We start with a nanobody that sits with all three of its binding loops against CueR, a helix-turn-helix transcriptional regulator from Cellvibrionales. Every structure and binding effect I describe comes from computation, and none has been measured at the bench.

Here is the target: MNISQAARASGLSAKTIRYYEDIGLVVPAQRADNGYRQYGEADLDELQFLSRARQMGFDLDECRQLLSLLRDHSRHSAQARELVLEKSRQVRERIRQLKVMQRQLDDMARRCRGDDGPDCAILDDLSGGEHRHV

And here is the starting binder, numbered sequentially rather than by an antibody scheme: QVQLQESGGGLVQAGGSLRLSCAASGSGFRLLVVDWDRQAPGKQRELVATITPSGSTDYADSVKGRFTISRDNAKNTVYLQMNSLKPEDTAVYYCNALVLDPSLMLSDYWGQGTQVTVSS

Backbone model:
Amino acid sequence: MNISQAARASGLSAKTIRYYEDIGLVVPAQRADNGYRQYGEADLDELQFLSRARQMGFDLDECRQLLSLLRDHSRHSAQARELVLEKSRQVRERIRQLKVMQRQLDDMARRCRGDDGPDCAILDDLSGGEHRHV
Amino acid sequence: QVQLQESGGGLVQAGGSLRLSCAASGSGFRLLVVDWDRQAPGKQRELVATITPSGSTDYADSVKGRFTISRDNAKNTVYLQMNSLKPEDTAVYYCNALVLDPSLMLSDYWGQGTQVTVSS
């Protein structure tokens, strides 16, 4: 398949695939006789793996480590588990932060009358007026 | 965060040349892979040229030998030198880029486009 097909099948942009090849994260695709990149099933499996890992919030160095473990047919469950547990901890902290933000939005909504009046606490809060409100 | 601004478009006679520029601005980013796309009226957007950080390039068959993509990393700018222009090269040319932000996230950015018109 060509790079456009690989991008669609992996959920990565063509630019991202070119970048991953450029930095050696994946092996550069073989070129057909006309000079275009060709991607096989193994190439697509790695691109799909990377797409999922990036969606989970793994950075490029973490993705390189995970992909190294995938390519090695030896058992690496402990190393992979440690990377996943660290990422899970990071996600848990982000969820906590998002819950704080949600409470703040709910508070702003409760303080706004929602009528046609000229006063709106939501607009004041977003304008940086919370000191002027009190 | 990152803004892409195209320039260098305009009206030119067939056989003429133009150089398009795509300047990236912002703080703490790295400009990675950059594409030039174009879209003629009533046509789908098509890739024209692409360049990677290492300088690897690819071109659409319709422009090979006439167009050259290059980059100046110190200025965060990518160029498209367009020679031997034809009326069928008339289009809005878009710069679009993969960018690494300070948080190590990869993001795609698009410019607003610059009009290139080639008269016969």
């Amino acid at each position: 398949m060509n790079i456009s097909q690989a991008a669609r099948a992996s959920g990565l942009s063509a630019k991202t695939i070119r970048y991953y090849e450029d930095i050696g994260l994946v092996v550069p695709a073989q070129r057909a006789d006309n000079g275009y990149r060709q991607y096989g099933e193994a190439d697509l499996d790695e691109l799909q793996f990377l797409s999922r890992a990036r969606q989970m919030g793994f950075d490029l160095d973490e993705c390189r480590q995970l992909l190294s473990l995938l390519r090695d047919h030896s058992r690496h469950s402990a190393q992979a588990r440690e990377l996943v547990l660290e990422k899970s901890r990071q996600v848990r902290e982000r969820i906590r932060q998002l819950k704080v933000m949600q409470r703040q939005l709910d508070d702003m909504a409760r303080r706004c009358r929602g009528d046609d009046g000229p006063d709106c606490a939501i607009l004041d809060d977003l304008s940086g007026g919370e000191h002027r409100h009190v | 965060q990152v803004q892409l601004q195209e320039s260098g478009g305009g009206l030119v006679q067939a056989g003429g040349s133009l150089r398009l520029s795509c300047a990236a601005s912002g703080s703490g980013f790295r400009l990675l892979v950059v594409d030039w796309d174009r879209q003629a009226p009533g046509k789908q957007r098509e890739l024209v040229a692409t360049i990677t950080p290492s300088g690897s390039t690819d071109y659409a068959d319709s422009v090979k030998g006439r167009f050259t993509i290059s980059r100046d990393n110190a200025k965060n700018t990518v160029y498209l030198q367009m020679n031997s222009l034809k009326p069928e090269d008339t289009a809005v040319y878009y710069c679009n880029a993969l960018v690494l932000d300070p948080s190590l996230m990869l993001s795609d950015y698009w410019g607003q486009g610059t009009q290139v018109t080639v008269s016969s």

The binder gathers around a helix bearing the target's Lys15, Thr16, Arg18, Tyr19 and Asp22. Its Leu32 and Val33 in CDR1, Pro53 in CDR2 and Leu98 in CDR3 all lean on that tyrosine, while its aspartates pair with the target's Lys15, Arg31 and Arg37. This design is our first baseline, the best so far, on which each trial is built and against which it is judged.

We begin with Leu98Lys. The binder's leucine rests against the target's Lys15, Thr16 and Tyr19. When introduced into this binder, the change is predicted to impair binding severely. No reliable pose emerges, so I can only infer a reason: a charged group probably suits this snug nonpolar contact poorly, especially beside another lysine.

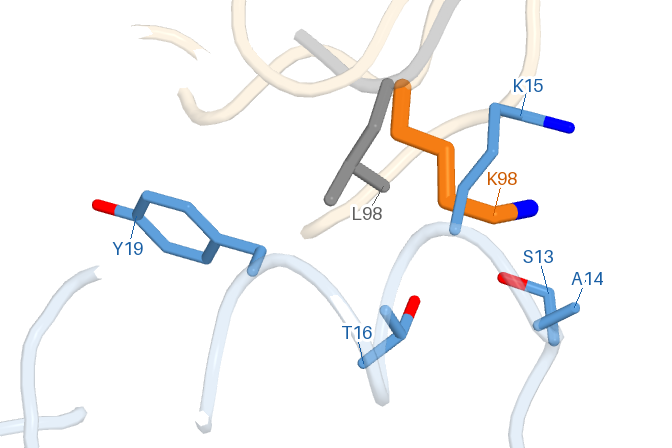
Leu98Lys is laid onto the baseline pose, with the old side chain gray, the new one orange, and target residues, including Lys15, Thr16 and Tyr19, blue. The close-ups each come from a single predicted structure, whose polar contacts are dashed; the text counts only contacts that most of the models share.

The next trial pairs Val33His with Ser54Arg. Val33 touches the target's Lys15, Arg18 and Tyr19, and Ser54, in CDR2, hydrogen-bonds to its Asp22. The pair likely makes a far poorer binder than the baseline. The new contacts are uncertain. Histidine may crowd the helix, or arginine may forfeit serine's short hydrogen bond, but we can't separate the two.

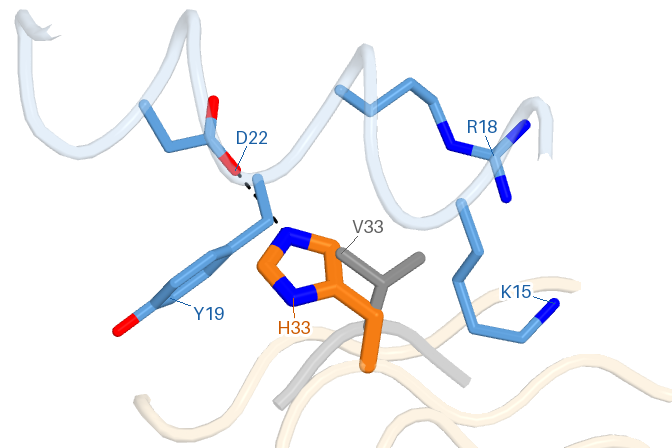
Val33His appears with the target's Lys15, Arg18, Tyr19 and Asp22.

Now take Asp58Ser with Asp108Tyr. Asp58, in CDR2, forms salt bridges with the target's Arg31 and Arg37, and Asp108, in CDR3, with its Lys15. I'd flag this variant as probably much looser than the baseline. It has no dependable placement, but neither new residue is charged, so losing those salt bridges is a plausible cause.

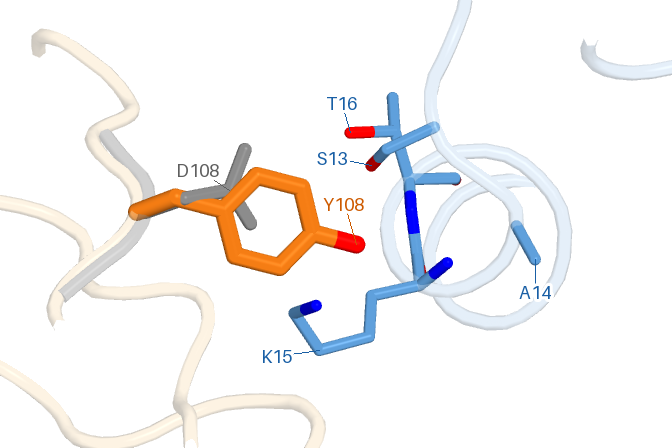
Asp108Tyr is overlaid on the baseline pose near the target's Ser13, Lys15 and Thr16.

Pro53Tyr replaces the CDR2 proline that lies against the target's Tyr19. When this change is modeled, the complex is destabilized, though less drastically than in the preceding trials. Where the new ring settles is unclear. Proline is compact and restricts the backbone, and the loop may depend on either property.

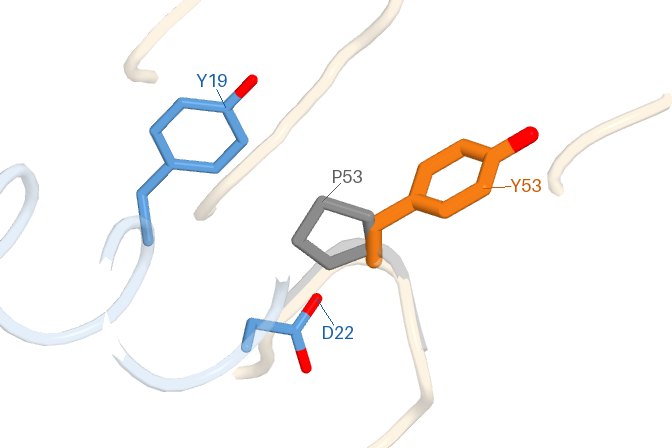
Pro53Tyr is shown with the target's Tyr19 and Asp22.

With Val33Trp we return to the CDR1 valine nestled among the target's Lys15, Arg18 and Tyr19. Predicted affinity after this change is sharply reduced. There is no trustworthy pose to inspect, but I suspect the space fits a small branched side chain and cannot take a ring, which would also fit the histidine variant.

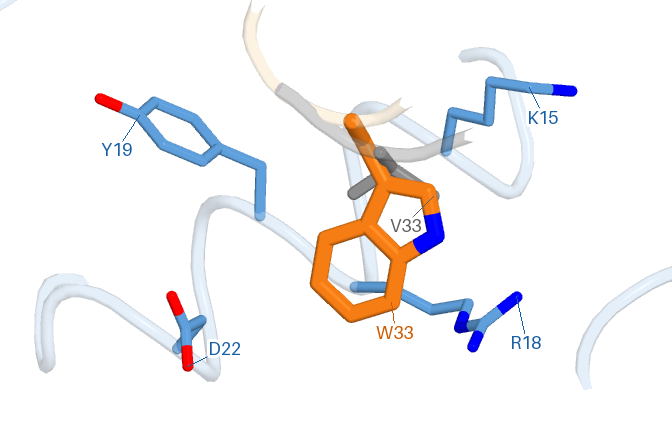
Val33Trp is drawn among the target's Lys15, Arg18, Tyr19 and Asp22.

Next door, Leu32Met alters another binder residue touching the target's Tyr19. The takeaway is that computed binding deteriorates badly. The variant finds no convincing arrangement, so contacts cannot explain why such a mild substitution costs so much. Keeping a side chain hydrophobic is evidently no guarantee.

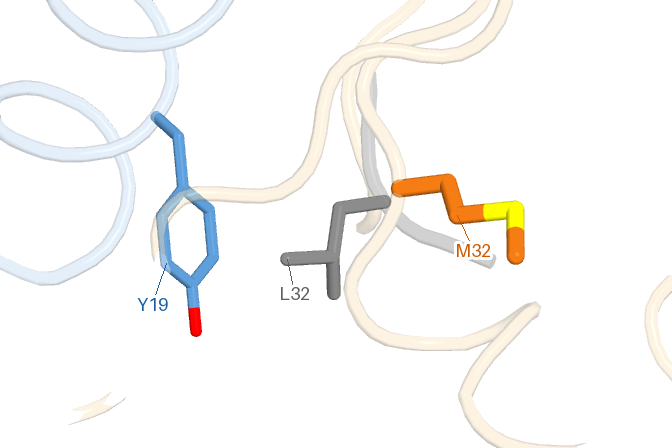
Leu32Met is superimposed on the baseline pose beside the target's Tyr19.

Pro53Ala and Asp58Glu come together in CDR2, where the proline meets the target's Tyr19 and the aspartate its Arg31 and Arg37. Introduced into this binder, they are expected to impair binding greatly. The geometry is unresolved. Since charge is preserved, the cost may lie in glutamate's extra length, in losing the proline ring, or in both.

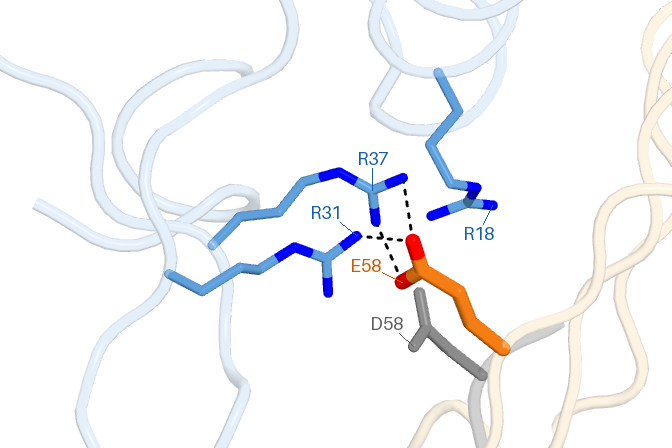
Asp58Glu is shown with the target's Arg18, Arg31 and Arg37.

Leu98Tyr revisits the CDR3 leucine that contacts the target's Lys15, Thr16 and Tyr19. This is likely a much poorer binder than the baseline, and it cannot be placed with confidence. Tyrosine is uncharged, so repulsion alone cannot account for both this result and lysine's. Leucine's size and nonpolar shape seem the better explanation.

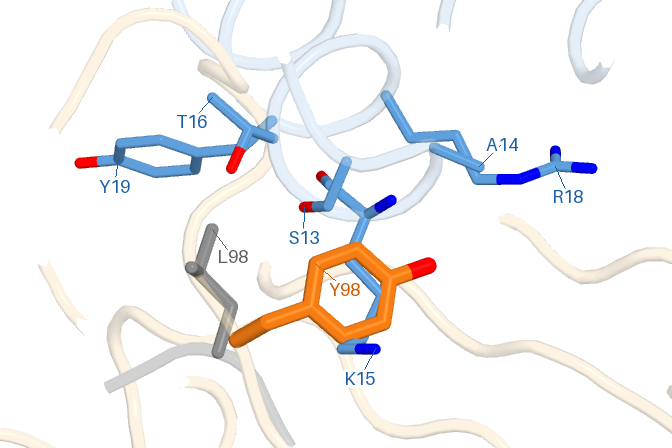
Leu98Tyr is laid onto the baseline pose, with target residues including Lys15, Thr16, Arg18 and Tyr19.

Staying in CDR3, we combine Leu98His with Leu104Gln. Leu98 sits on the target helix as before, while Leu104 makes a backbone hydrogen bond to the target's Arg54. I'd mark this pair as probably far looser than the baseline. No clear pose results. Histidine would fit the pattern of poorly tolerated replacements for Leu98, although the glutamine may contribute.

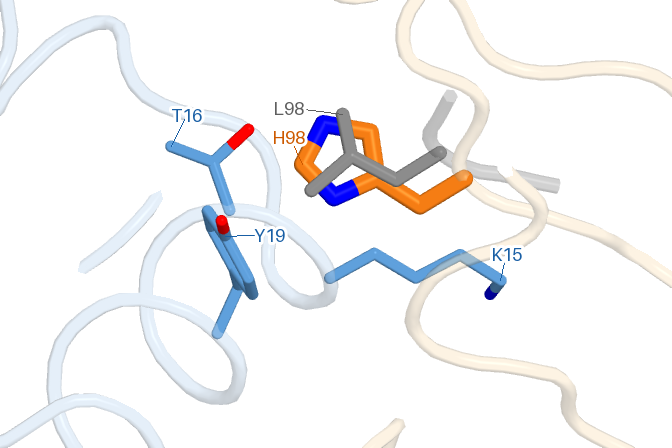
Leu98His appears beside the target's Lys15, Thr16 and Tyr19.

Then come Pro53Glu and Asp108Asn, changing the binder's proline on the target's Tyr19 and its aspartate paired with Lys15. When they are modeled, the complex is strongly destabilized. Without a settled structure, I can offer two possibilities: glutamate brings negative charge near the target's Asp22, and asparagine removes the charge that attracted Lys15.

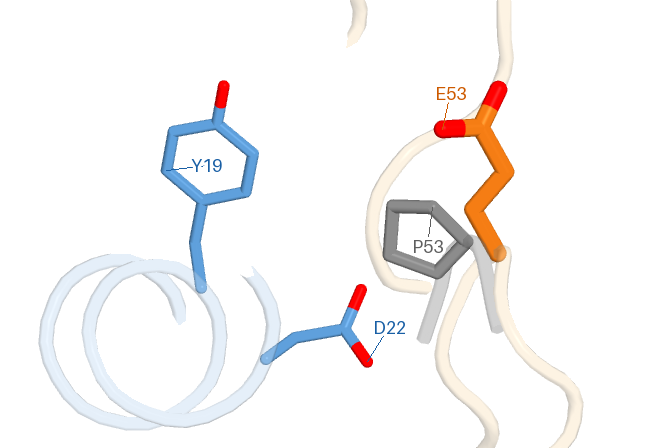
Pro53Glu is drawn with the target's Tyr19 and Asp22.

Consider Leu32Phe with Leu104Ile. The first leucine touches the target's Tyr19, and the second bonds through its backbone to Arg54. The upshot is that predicted binding deteriorates steeply. The new contacts can't be read reliably. Both changes keep a hydrophobic side chain but alter its shape, and either could be responsible.

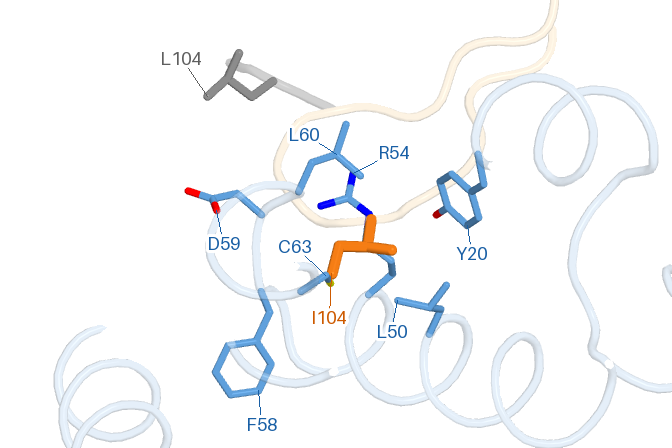
Leu104Ile is overlaid on the baseline pose amid target residues including Tyr20, Arg54, Asp59 and Leu60.

Still working from the starting design, we make Leu104Glu and Met105Gln in CDR3. Leu104 has that backbone bond to the target's Arg54, and Met105 has no persistent contact. Introduced together, the changes are predicted to improve binding, and both enter the baseline. Glu104 only grazes Arg54, and Gln105 has no regular partner either, so the contacts don't explain the gain. An acid near an arginine might help, but neither change is tested alone.

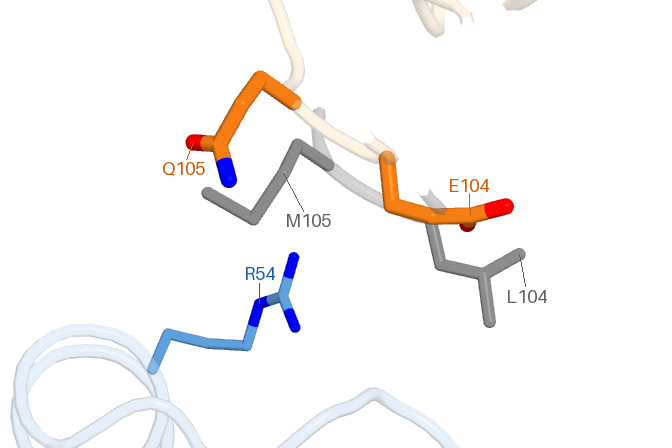
Leu104Glu and Met105Gln are shown with the target's Arg54.

Leu100Ile changes a CDR3 residue with no lasting hold on the target. Computed affinity after this change is improved, and we carry it forward. Ile100 lightly brushes the target's Tyr19 and Leu60, while the binder's Glu104 now rests against Leu60 and hydrogen-bonds to its backbone. Isoleucine branches closer to the main chain, which may shape the loop so that Glu104 sits better.

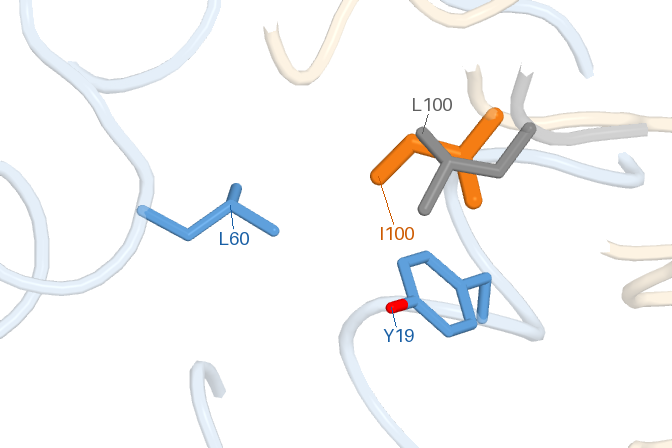
Leu100Ile appears with the target's Tyr19 and Leu60.

On that baseline we try Leu32Glu, at the CDR1 leucine against the target's Tyr19. This is likely a poorer binder, so leucine stays. Glu32 still touches Tyr19. The binder's Asp35 gains a salt bridge and Thr50 a hydrogen bond to the target's Arg18, and Pro53 meets the target's Asp22. But the binder's Asp58 loses its bridges to Arg31 and Arg37, and framework Asp61 loses its hydrogen bond to the target's Tyr36. Perhaps leucine helps set how the whole binder sits, which would fit the methionine and phenylalanine variants too.

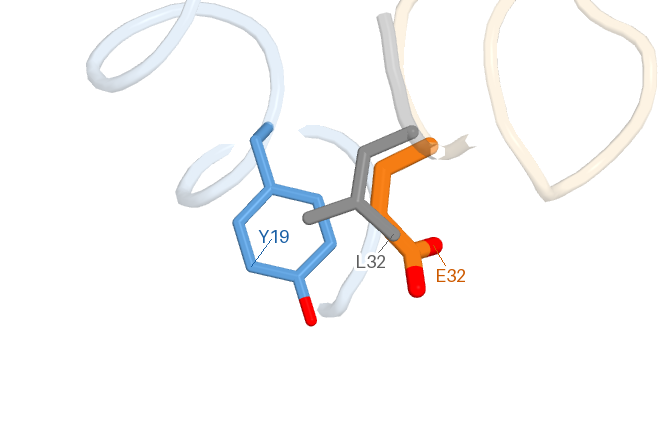
Leu32Glu is drawn beside the target's Tyr19.

Now we pair Leu106Phe with Asp108Glu in CDR3. In the baseline, Leu106 lies against the target's Tyr19 and Tyr20, and Asp108 bridges to its Lys15. I'd flag this pair as probably tighter than the baseline, and both are kept. Phe106 retains the tyrosines and also reaches the target's Thr16. Glu108 keeps the salt bridge and adds a hydrogen bond to the target's Ser13, while the binder's Asn96 now nestles against Lys15. A broader ring and a longer acid could each help, though we can't divide the credit.

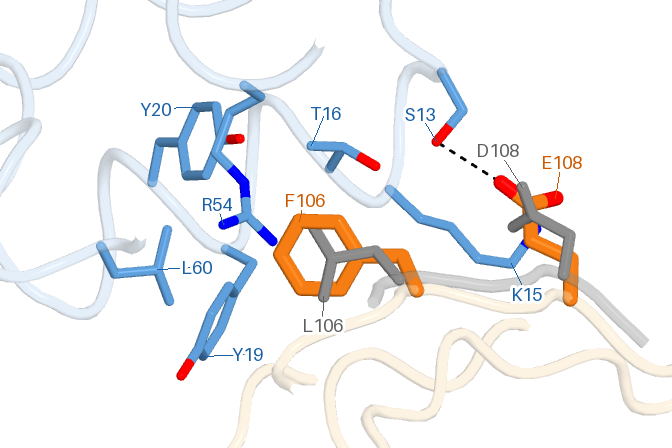
Leu106Phe and Asp108Glu are shown with target residues including Ser13, Lys15, Thr16, Tyr19 and Tyr20.

That gives us the best design overall: QVQLQESGGGLVQAGGSLRLSCAASGSGFRLLVVDWDRQAPGKQRELVATITPSGSTDYADSVKGRFTISRDNAKNTVYLQMNSLKPEDTAVYYCNALVIDPSEQFSEYWGQGTQVTVSS

It carries Leu100Ile, Leu104Glu, Met105Gln, Leu106Phe and Asp108Glu, all in CDR3. It is predicted to bind far better than the start, although its modeled interface is only moderately certain.

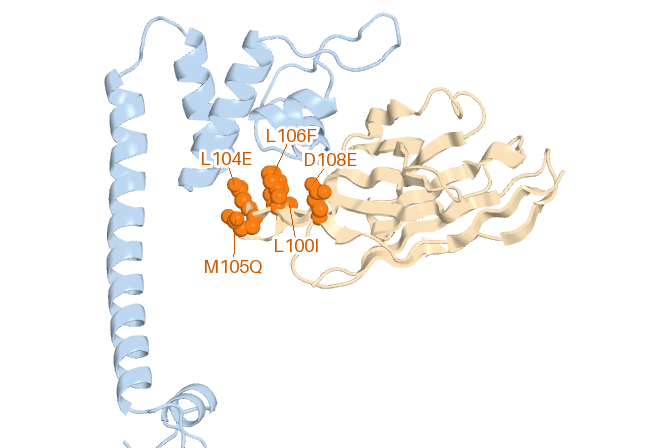
The whole final complex has the target in pale blue, the binder in pale orange, and side chains that differ from the start as orange spheres.

So what does this target want? The predictions favor a closely fitted nonpolar patch over its Tyr19 and the stem of Lys15, supplied by the binder's Leu32, Val33, Pro53 and Leu98, with aromatic Phe106 extending to the target's Thr16 and Tyr20. Around that patch they favor acids: binder Asp35 and Glu108 for Lys15, and Asp58 for Arg18, Arg31 and Arg37. Small polar side chains complete the fit, with binder Thr52 and Ser54 bonding to Asp22, and Asn96 to Lys15.

In CDR3 they also favor isoleucine at 100 and the pairing of Glu104 with Gln105. Glu104 ends up engaging the target's Leu60 and forming a salt bridge with Arg54, albeit close to the like charge of Asp59. What the predictions discourage is replacing the binder's Leu32 or Leu98, putting large rings at 33 or 53, and, on the weaker evidence of paired changes, neutralizing the acids at 58 and 108.